Target, a PDZ/DHR/GLGF domain protein from Ancylostoma (possibly one domain of it): MSYETISVRMNRSDPSIRWGFTLRQQGNRIVVATVDRDSLSDKAGMKSGDEVDTVCGRNAVNMSVNEANSIVDSSYQEVHFNLRRWALSQLFRAETN

Starting nanobody (VHH): QVQLQESGGGLVQAGGSLRLSCAASGTTFGIFLMGWYRQAPGKERELVAGIVGEDITLYADSVKSRFTISRDNAKNTVYLQMNSLKPEDTAVYYCAAKTYSNPRRLYWGQGTQVTVSS

A model of the two together, with the target as the first chain:
């Protein structure tokens, strides 16, 4: 099983400009659920399915999505993420259990 | 419990087109990904096309450029446009999905038969 680590950083001049992503809880991890086309997050290379390892320097493993959203919402001009991106074929495998 | 309903299968001549649809219902936590798999007689079930979010797609090599997966996120519905169909595309096509709440398990539809005659 393999993944790549992706670092994204995005800036905005005004808090009224939306970043263009949403986050969802996935067990003890947070995942990028949507990325709006042509948004700051799209241009920064964020993609749906990315797992969040850090949000603005904070470890996101075992973090609630509400806390992650709070960190993002309190950021005015800059957010940064370290993301884990699995190979797409891995995402579509069924787990036997 | 997630329920998946396929439609759009049938009999078509080689070179023809079909459009499959699959609607998901029964989830309170949303659909993480959706895909189409197929199984021909005597063969293992294989991924044909998958989609994460609105536009992150994966295709089997055998169907690239001929098939297009798309998703209507507002309706939790996925589509498979199948063009330039060949007899080797004959199979039962299954819709599948993973939810955010259970991201390791594929939920399956009942399947829809696609038969491509020469």
């Amino acid at each position: 099983m393999s993944y790549e680590t992706i670092s994204v950083r995005m800036n905005r001049s005004d808090p009224s400009i939306r970043w263009g992503f949403t986050l969802r809880q996935q067990g003890n991890r947070i995942v990028v659920a949507t990325v709006d086309r042509d948004s700051l997050s799209d241009k920064a290379g964020m993609k749906s399915g990315d797992e969040v390892d850090t949000v603005c320097g904070r470890n996101a493993v075992n973090m609630s999505v509400n806390e992650a959203n709070s960190i993002v919402d309190s950021s005015y001009q800059e957010v940064h993420f370290n993301l884990r991106r699995w190979a797409l074929s891995q995402l579509f495998r069924a787990e036997t259990n | 419990q997630v329920q998946l309903q396929e439609s759009g299968g049938g009999l078509v001549q080689a070179g023809g087109s079909l459009r499959l649809s699959c609607a998901a219902s029964g989830t309170t936590f949303g659909i993480f990904l959706m895909g189409w798999y197929r199984q021909a007689p005597g063969k293992e079930r294989e991924l044909v096309a998958g989609i994460v979010g609105e536009d992150i797609t994966l295709y089997a090599d055998s169907v690239k450029s001929r098939f297009t997966i798309s998703r209507d996120n507002a309706k939790n519905t996925v589509y498979l446009q199948m063009n330039s169909l060949k007899p080797e595309d004959t199979a039962v096509y299954y819709c599948a999905a993973k939810t955010y709440s259970n991201p390791r398990r594929l939920y399956w539809g009942q399947g829809t038969q696609v038969t491509v005659s020469s």

The site spans the target's strand residues R24, Q26, V31, A33 and G49, a loop carrying S48, and a helix bearing L88, S89, L91 and F92 that leads into the tail at R93 and A94. In the starting design, binder L33, L47 and V52 gather around target F92, while binder Y100 lies against the strands. Residues are numbered sequentially along each chain, without an antibody numbering scheme, and all mutations are in the binder. Every structure and binding outcome here is a computational prediction, not a measurement. Each variant is compared with the working design, the best one so far.

G50Y/L58Y sends computed binding sharply down. In CDR2, G50 only grazes target F92, while L58 rests on target L88 and S89. Two added aromatic rings may crowd the helix, but the model cannot place this variant reliably, so its contacts are unknown.

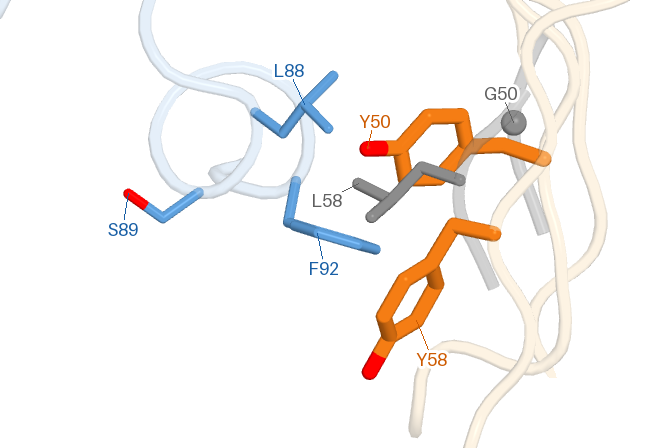
G50Y/L58Y near target L88, S89 and F92, with old side chains in gray, new ones in orange and target residues in blue. Throughout, dashed lines are the polar contacts of just the one model drawn; the text follows the consensus of the predictions, so the two can differ.

With L58M/Y100E, the nanobody is much less likely to bind, by the model, and finds no dependable pose. Methionine keeps position 58 hydrophobic beside target L88. Glutamate is the more drastic change, replacing the CDR3 ring that covers target R24, V31 and A33 with a negative charge. It could in principle pair with the arginine, but would plausibly suit the valine and alanine poorly.

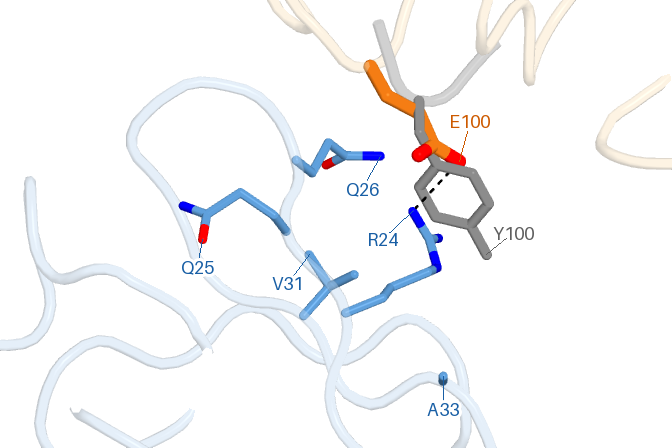
Y100E beside target R24, Q26, V31 and A33.

G35Y/Y100F also lowers computed binding steeply, leaving the arrangement uncertain. Phenylalanine retains the ring at position 100 and loses only the hydroxyl, whereas tyrosine adds considerable bulk where CDR1's G35 just reaches target F92. Crowding at 35 is a reasonable guess, though a role for the hydroxyl cannot be excluded.

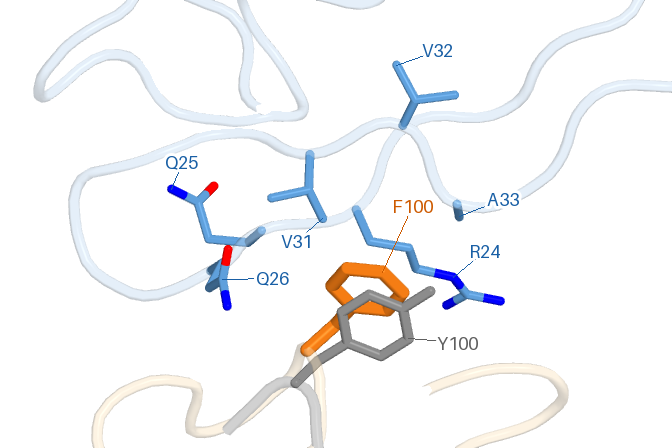
Y100F with target R24, Q26, V31 and A33.

For G30Q/V52Y, the model makes binding far less likely and settles on no clear complex. G30 in CDR1 has only marginal contact with target R24, but V52 in CDR2 fits against target S48 and F92. A tyrosine may be too large for that space, and glutamine may restrict a loop that glycine leaves flexible.

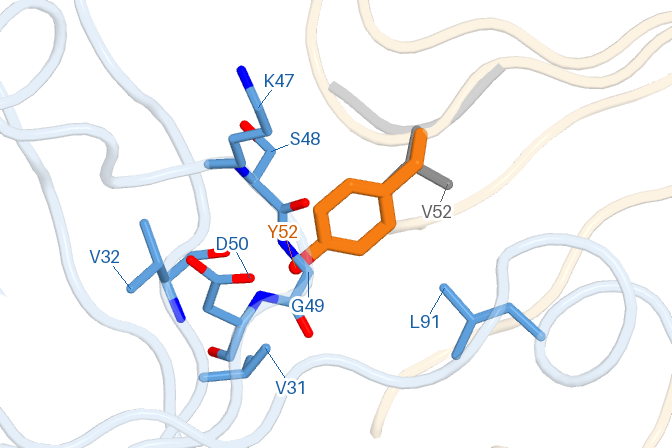
V52Y, overlaid on the earlier design's pose, near target K47, S48, G49 and L91.

G30K/L33I produces a large fall in computed binding. Lysine brings a positive charge near target R24, and isoleucine moves the branch point of the CDR1 side chain that meets target L91 and F92. Charge repulsion or a poorer hydrophobic fit could be responsible, but there is no trustworthy pose to distinguish them.

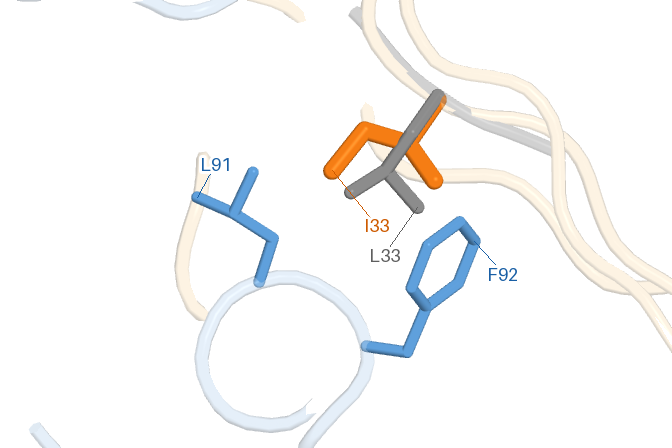
L33I next to target L91 and F92.

Computed binding drops heavily with L33D/L106P, again without a well-defined complex. Aspartate puts a charge where leucine meets target L91 and F92, which is probably costly on so nonpolar a surface. Proline replaces the CDR3 leucine lying against target A94 and also constrains the backbone.

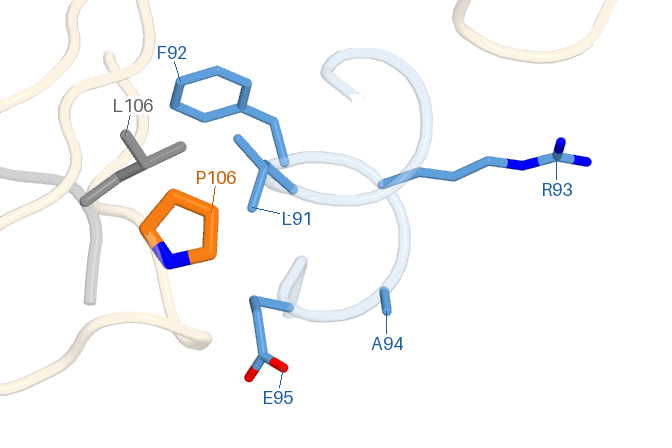
L106P alongside target F92, R93, A94 and E95.

F32L/Y100L leaves the nanobody far less likely to bind in the model, with its position unresolved. In the working design, F32 in CDR1 contacts target G49 and L91, and Y100 covers the strands. Both replacements are hydrophobic, which suggests that the size or flat shape of at least one ring matters.

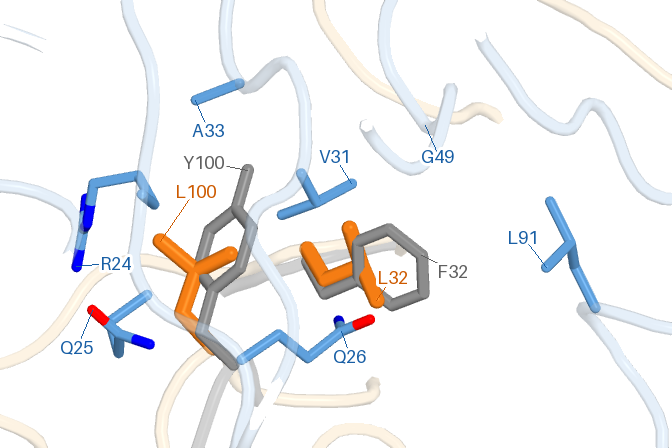
F32L/Y100L, overlaid on the earlier design's pose, with target R24, V31, A33, G49 and L91.

Under G53I/L106N, computed binding goes far down and no reliable pose emerges. G53 in CDR2 sits at the edge of contact with target A33 and S48, where a branched side chain may not fit. Asparagine meanwhile makes the contact with target A94 polar, offering another possible cause.

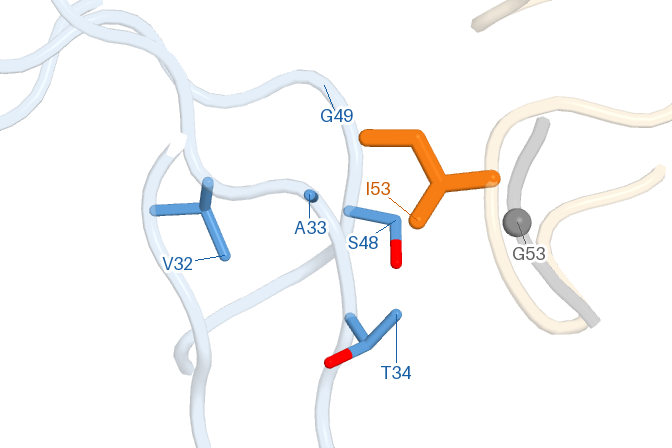
G53I, overlaid on the earlier design's pose, near target A33, T34, S48 and G49.

F29W/Y100A makes binding much less likely, by the model, and the new contacts cannot be determined. F29 in CDR1 hydrogen bonds to target R24 through its own backbone, something tryptophan could also do. Alanine, however, removes nearly all of the side chain covering target R24, V31 and A33, making lost packing a plausible explanation.

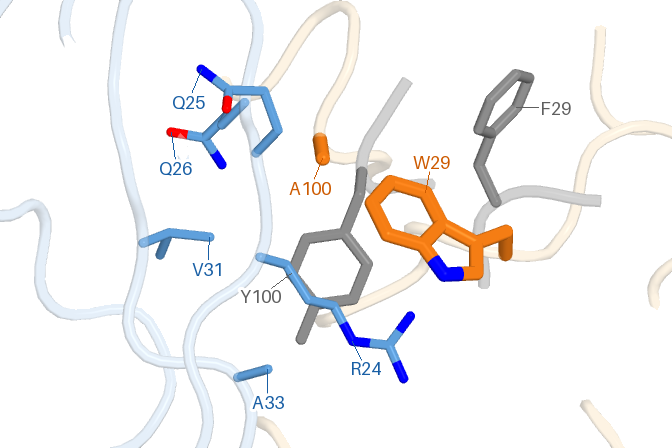
F29W/Y100A around target R24, Q26, V31 and A33.

E54N/L106F raises computed binding and becomes the working design. E54 in CDR2 has no consistent target contact, whereas N54 lies against target T34 and hydrogen bonds to target S48 and the backbone of V35. F106 extends the leucine's contact with target A94 to F92 and R93. Elsewhere, binder D55 gains a hydrogen bond to target S48, I56 meets that same serine, and W108 reaches target A94. Binder L58 loses target S89, and K98 loses its bond to the target R93 backbone. A short neutral amide appears to suit the polar patch and a broad ring the end of the helix, but neither mutation can be credited alone.

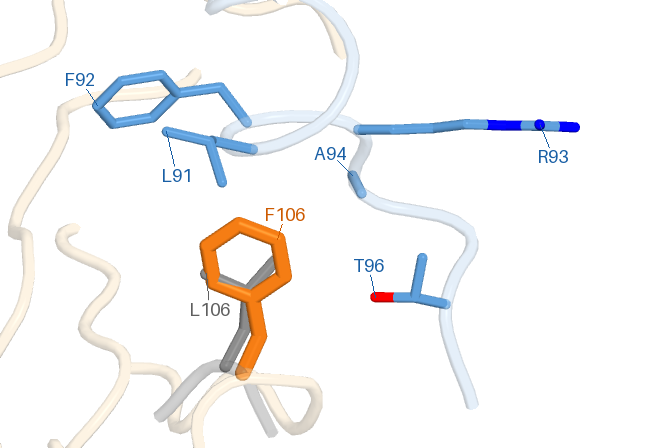
L106F with target L91, F92, R93 and A94.

Y100R/F106L brings computed binding down a long way, and the pose becomes uncertain. Returning to leucine gives up the ring that spans target F92 to A94, while arginine places a positive charge near target R24. Since leucine at 106 supports a defined complex in the starting design, suspicion falls more on position 100, although this is an inference.

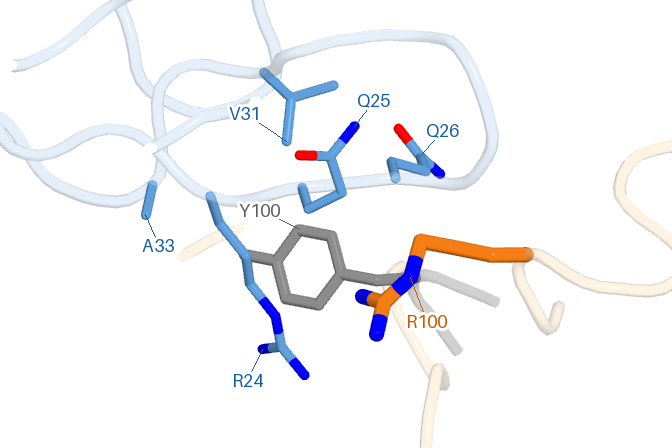
Y100R near target R24, Q26, V31 and A33.

With F29S/D55N, the model finds binding more likely, and both mutations are carried forward. S29 keeps the backbone hydrogen bond to target R24, so that bond does not need an aromatic side chain. N55 loses the aspartate's hydrogen bond to target S48 and only brushes S48 and V35. These contacts do not explain the gain.

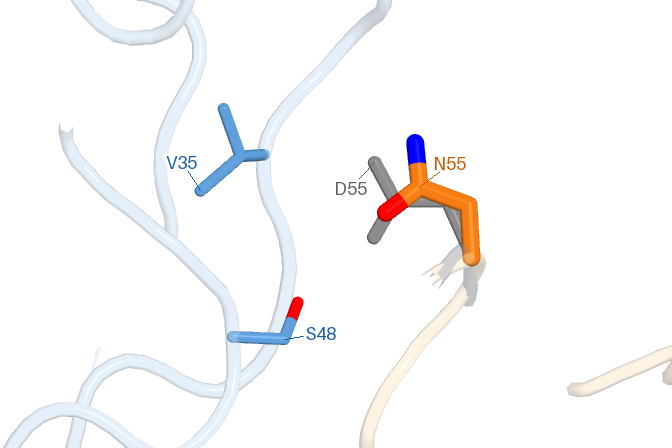
D55N beside target V35 and S48.

T28V/G53L cuts computed binding severely and gives no credible pose. T28 in CDR1 has no stable contact to lose, while leucine adds bulk close to target A33 and S48. Together with the earlier isoleucine variant, this suggests that position 53 needs glycine's small size or backbone freedom, though both variants carry a second mutation.

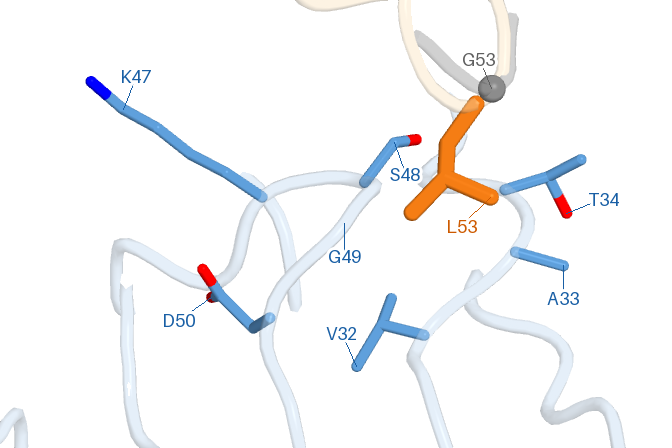
G53L, overlaid on the earlier design's pose, near target A33, T34, S48 and G49.

The model rates I51V/N54Y as far less likely to bind. In CDR2, V51 grazes target F92 just as isoleucine does. Y54 still lies against target T34 but lacks the asparagine's hydrogen bonds to S48 and the V35 backbone. Binder I56 also loses target S48, and a new contact between binder F32 and target G49 does not compensate. The pattern suggests that hydrogen bonding matters more than bulk at position 54.

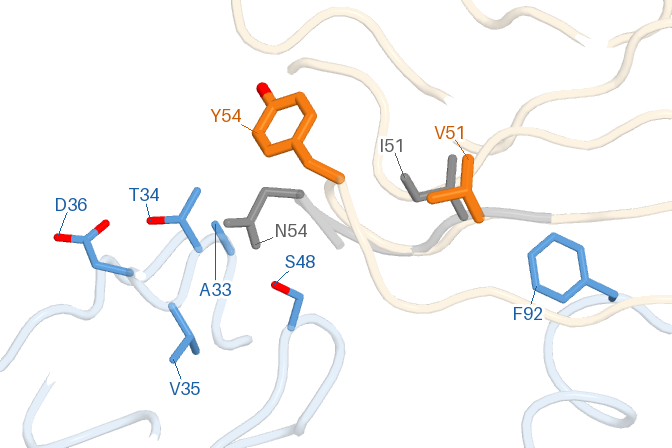
I51V/N54Y with target T34, V35, S48 and F92.

Computed binding goes up with N55D/I56N, which becomes the working design. The restored aspartate hydrogen bonds to both the side chain and backbone of target S48, where N55 makes only slight contact. N56 keeps the isoleucine's packing against target K47 and L88 and replaces its packing on S48 with a hydrogen bond to that residue's backbone. The richer polar network plausibly explains the gain. Because aspartate is removed in one improved variant and restored in another, its value may depend on its neighbour.

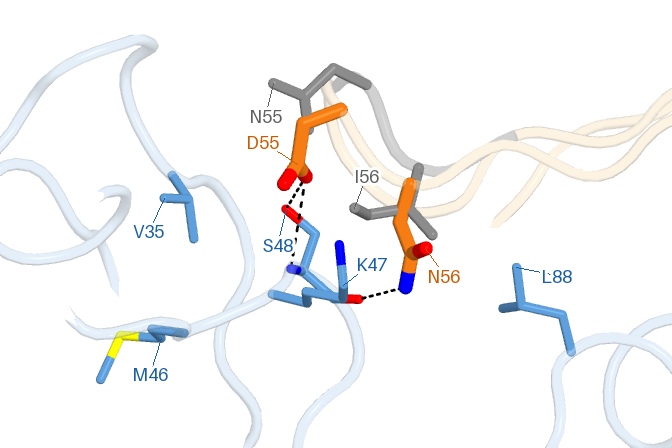
N55D/I56N around target K47, S48 and L88.

G35Q/L58I takes computed binding sharply down. Q35 presses on target F92, which glycine scarcely reaches, and I58 contacts F92 as well as L88. Binder F106 gains contact with target R93, but framework L47 loses its contact with target F92. The new side chains may disturb an already close fit around that ring, so added contact need not mean a better interface.

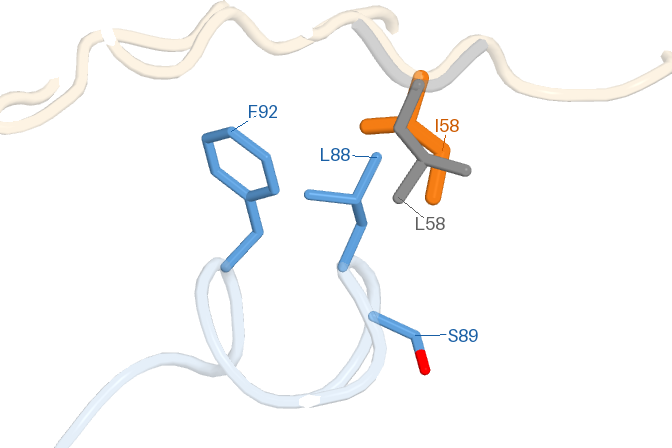
L58I near target L88, S89 and F92.

The best design overall carries F29S/E54N/I56N/L106F, with position 55 back at its original aspartate. By the model it is far more likely to bind than the starting design, and its interface is predicted with confidence.

Final nanobody: QVQLQESGGGLVQAGGSLRLSCAASGTTSGIFLMGWYRQAPGKERELVAGIVGNDNTLYADSVKSRFTISRDNAKNTVYLQMNSLKPEDTAVYYCAAKTYSNPRRFYWGQGTQVTVSS

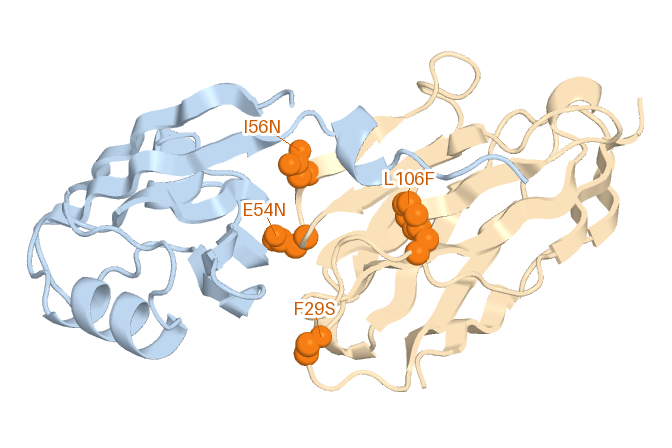
The whole final complex, with the target in pale blue, the binder in pale orange and side chains that differ from the start as orange spheres.

The predictions favor a close hydrophobic fit around the target's helix and tail. Binder L33, L47, V52 and F106 surround target F92, L58 rests on target L88, and F106 and framework W108 cover target A94. Binder Y37 and K98 add hydrogen bonds to the backbones of target F92 and L91, respectively. Around target S48, the model favors short polar side chains in CDR2, namely N54, D55 and N56, with N54 also reaching target T34 and V35. On the strands, binder Y100 covers target R24 and V31, P103 meets target Q26, and position 29 bonds to target R24 through its backbone, for which serine suffices.

Since all mutations come in pairs, the cautions are inferences. The predictions favor keeping tyrosine at binder position 100, leucine at 33 and 58, and glycine at 30, 35, 50 and 53. They argue against extra bulk around target F92, a negative charge on the L91 and F92 surface, a positive charge near target R24, and a large ring in place of the hydrogen-bonding amide at binder position 54.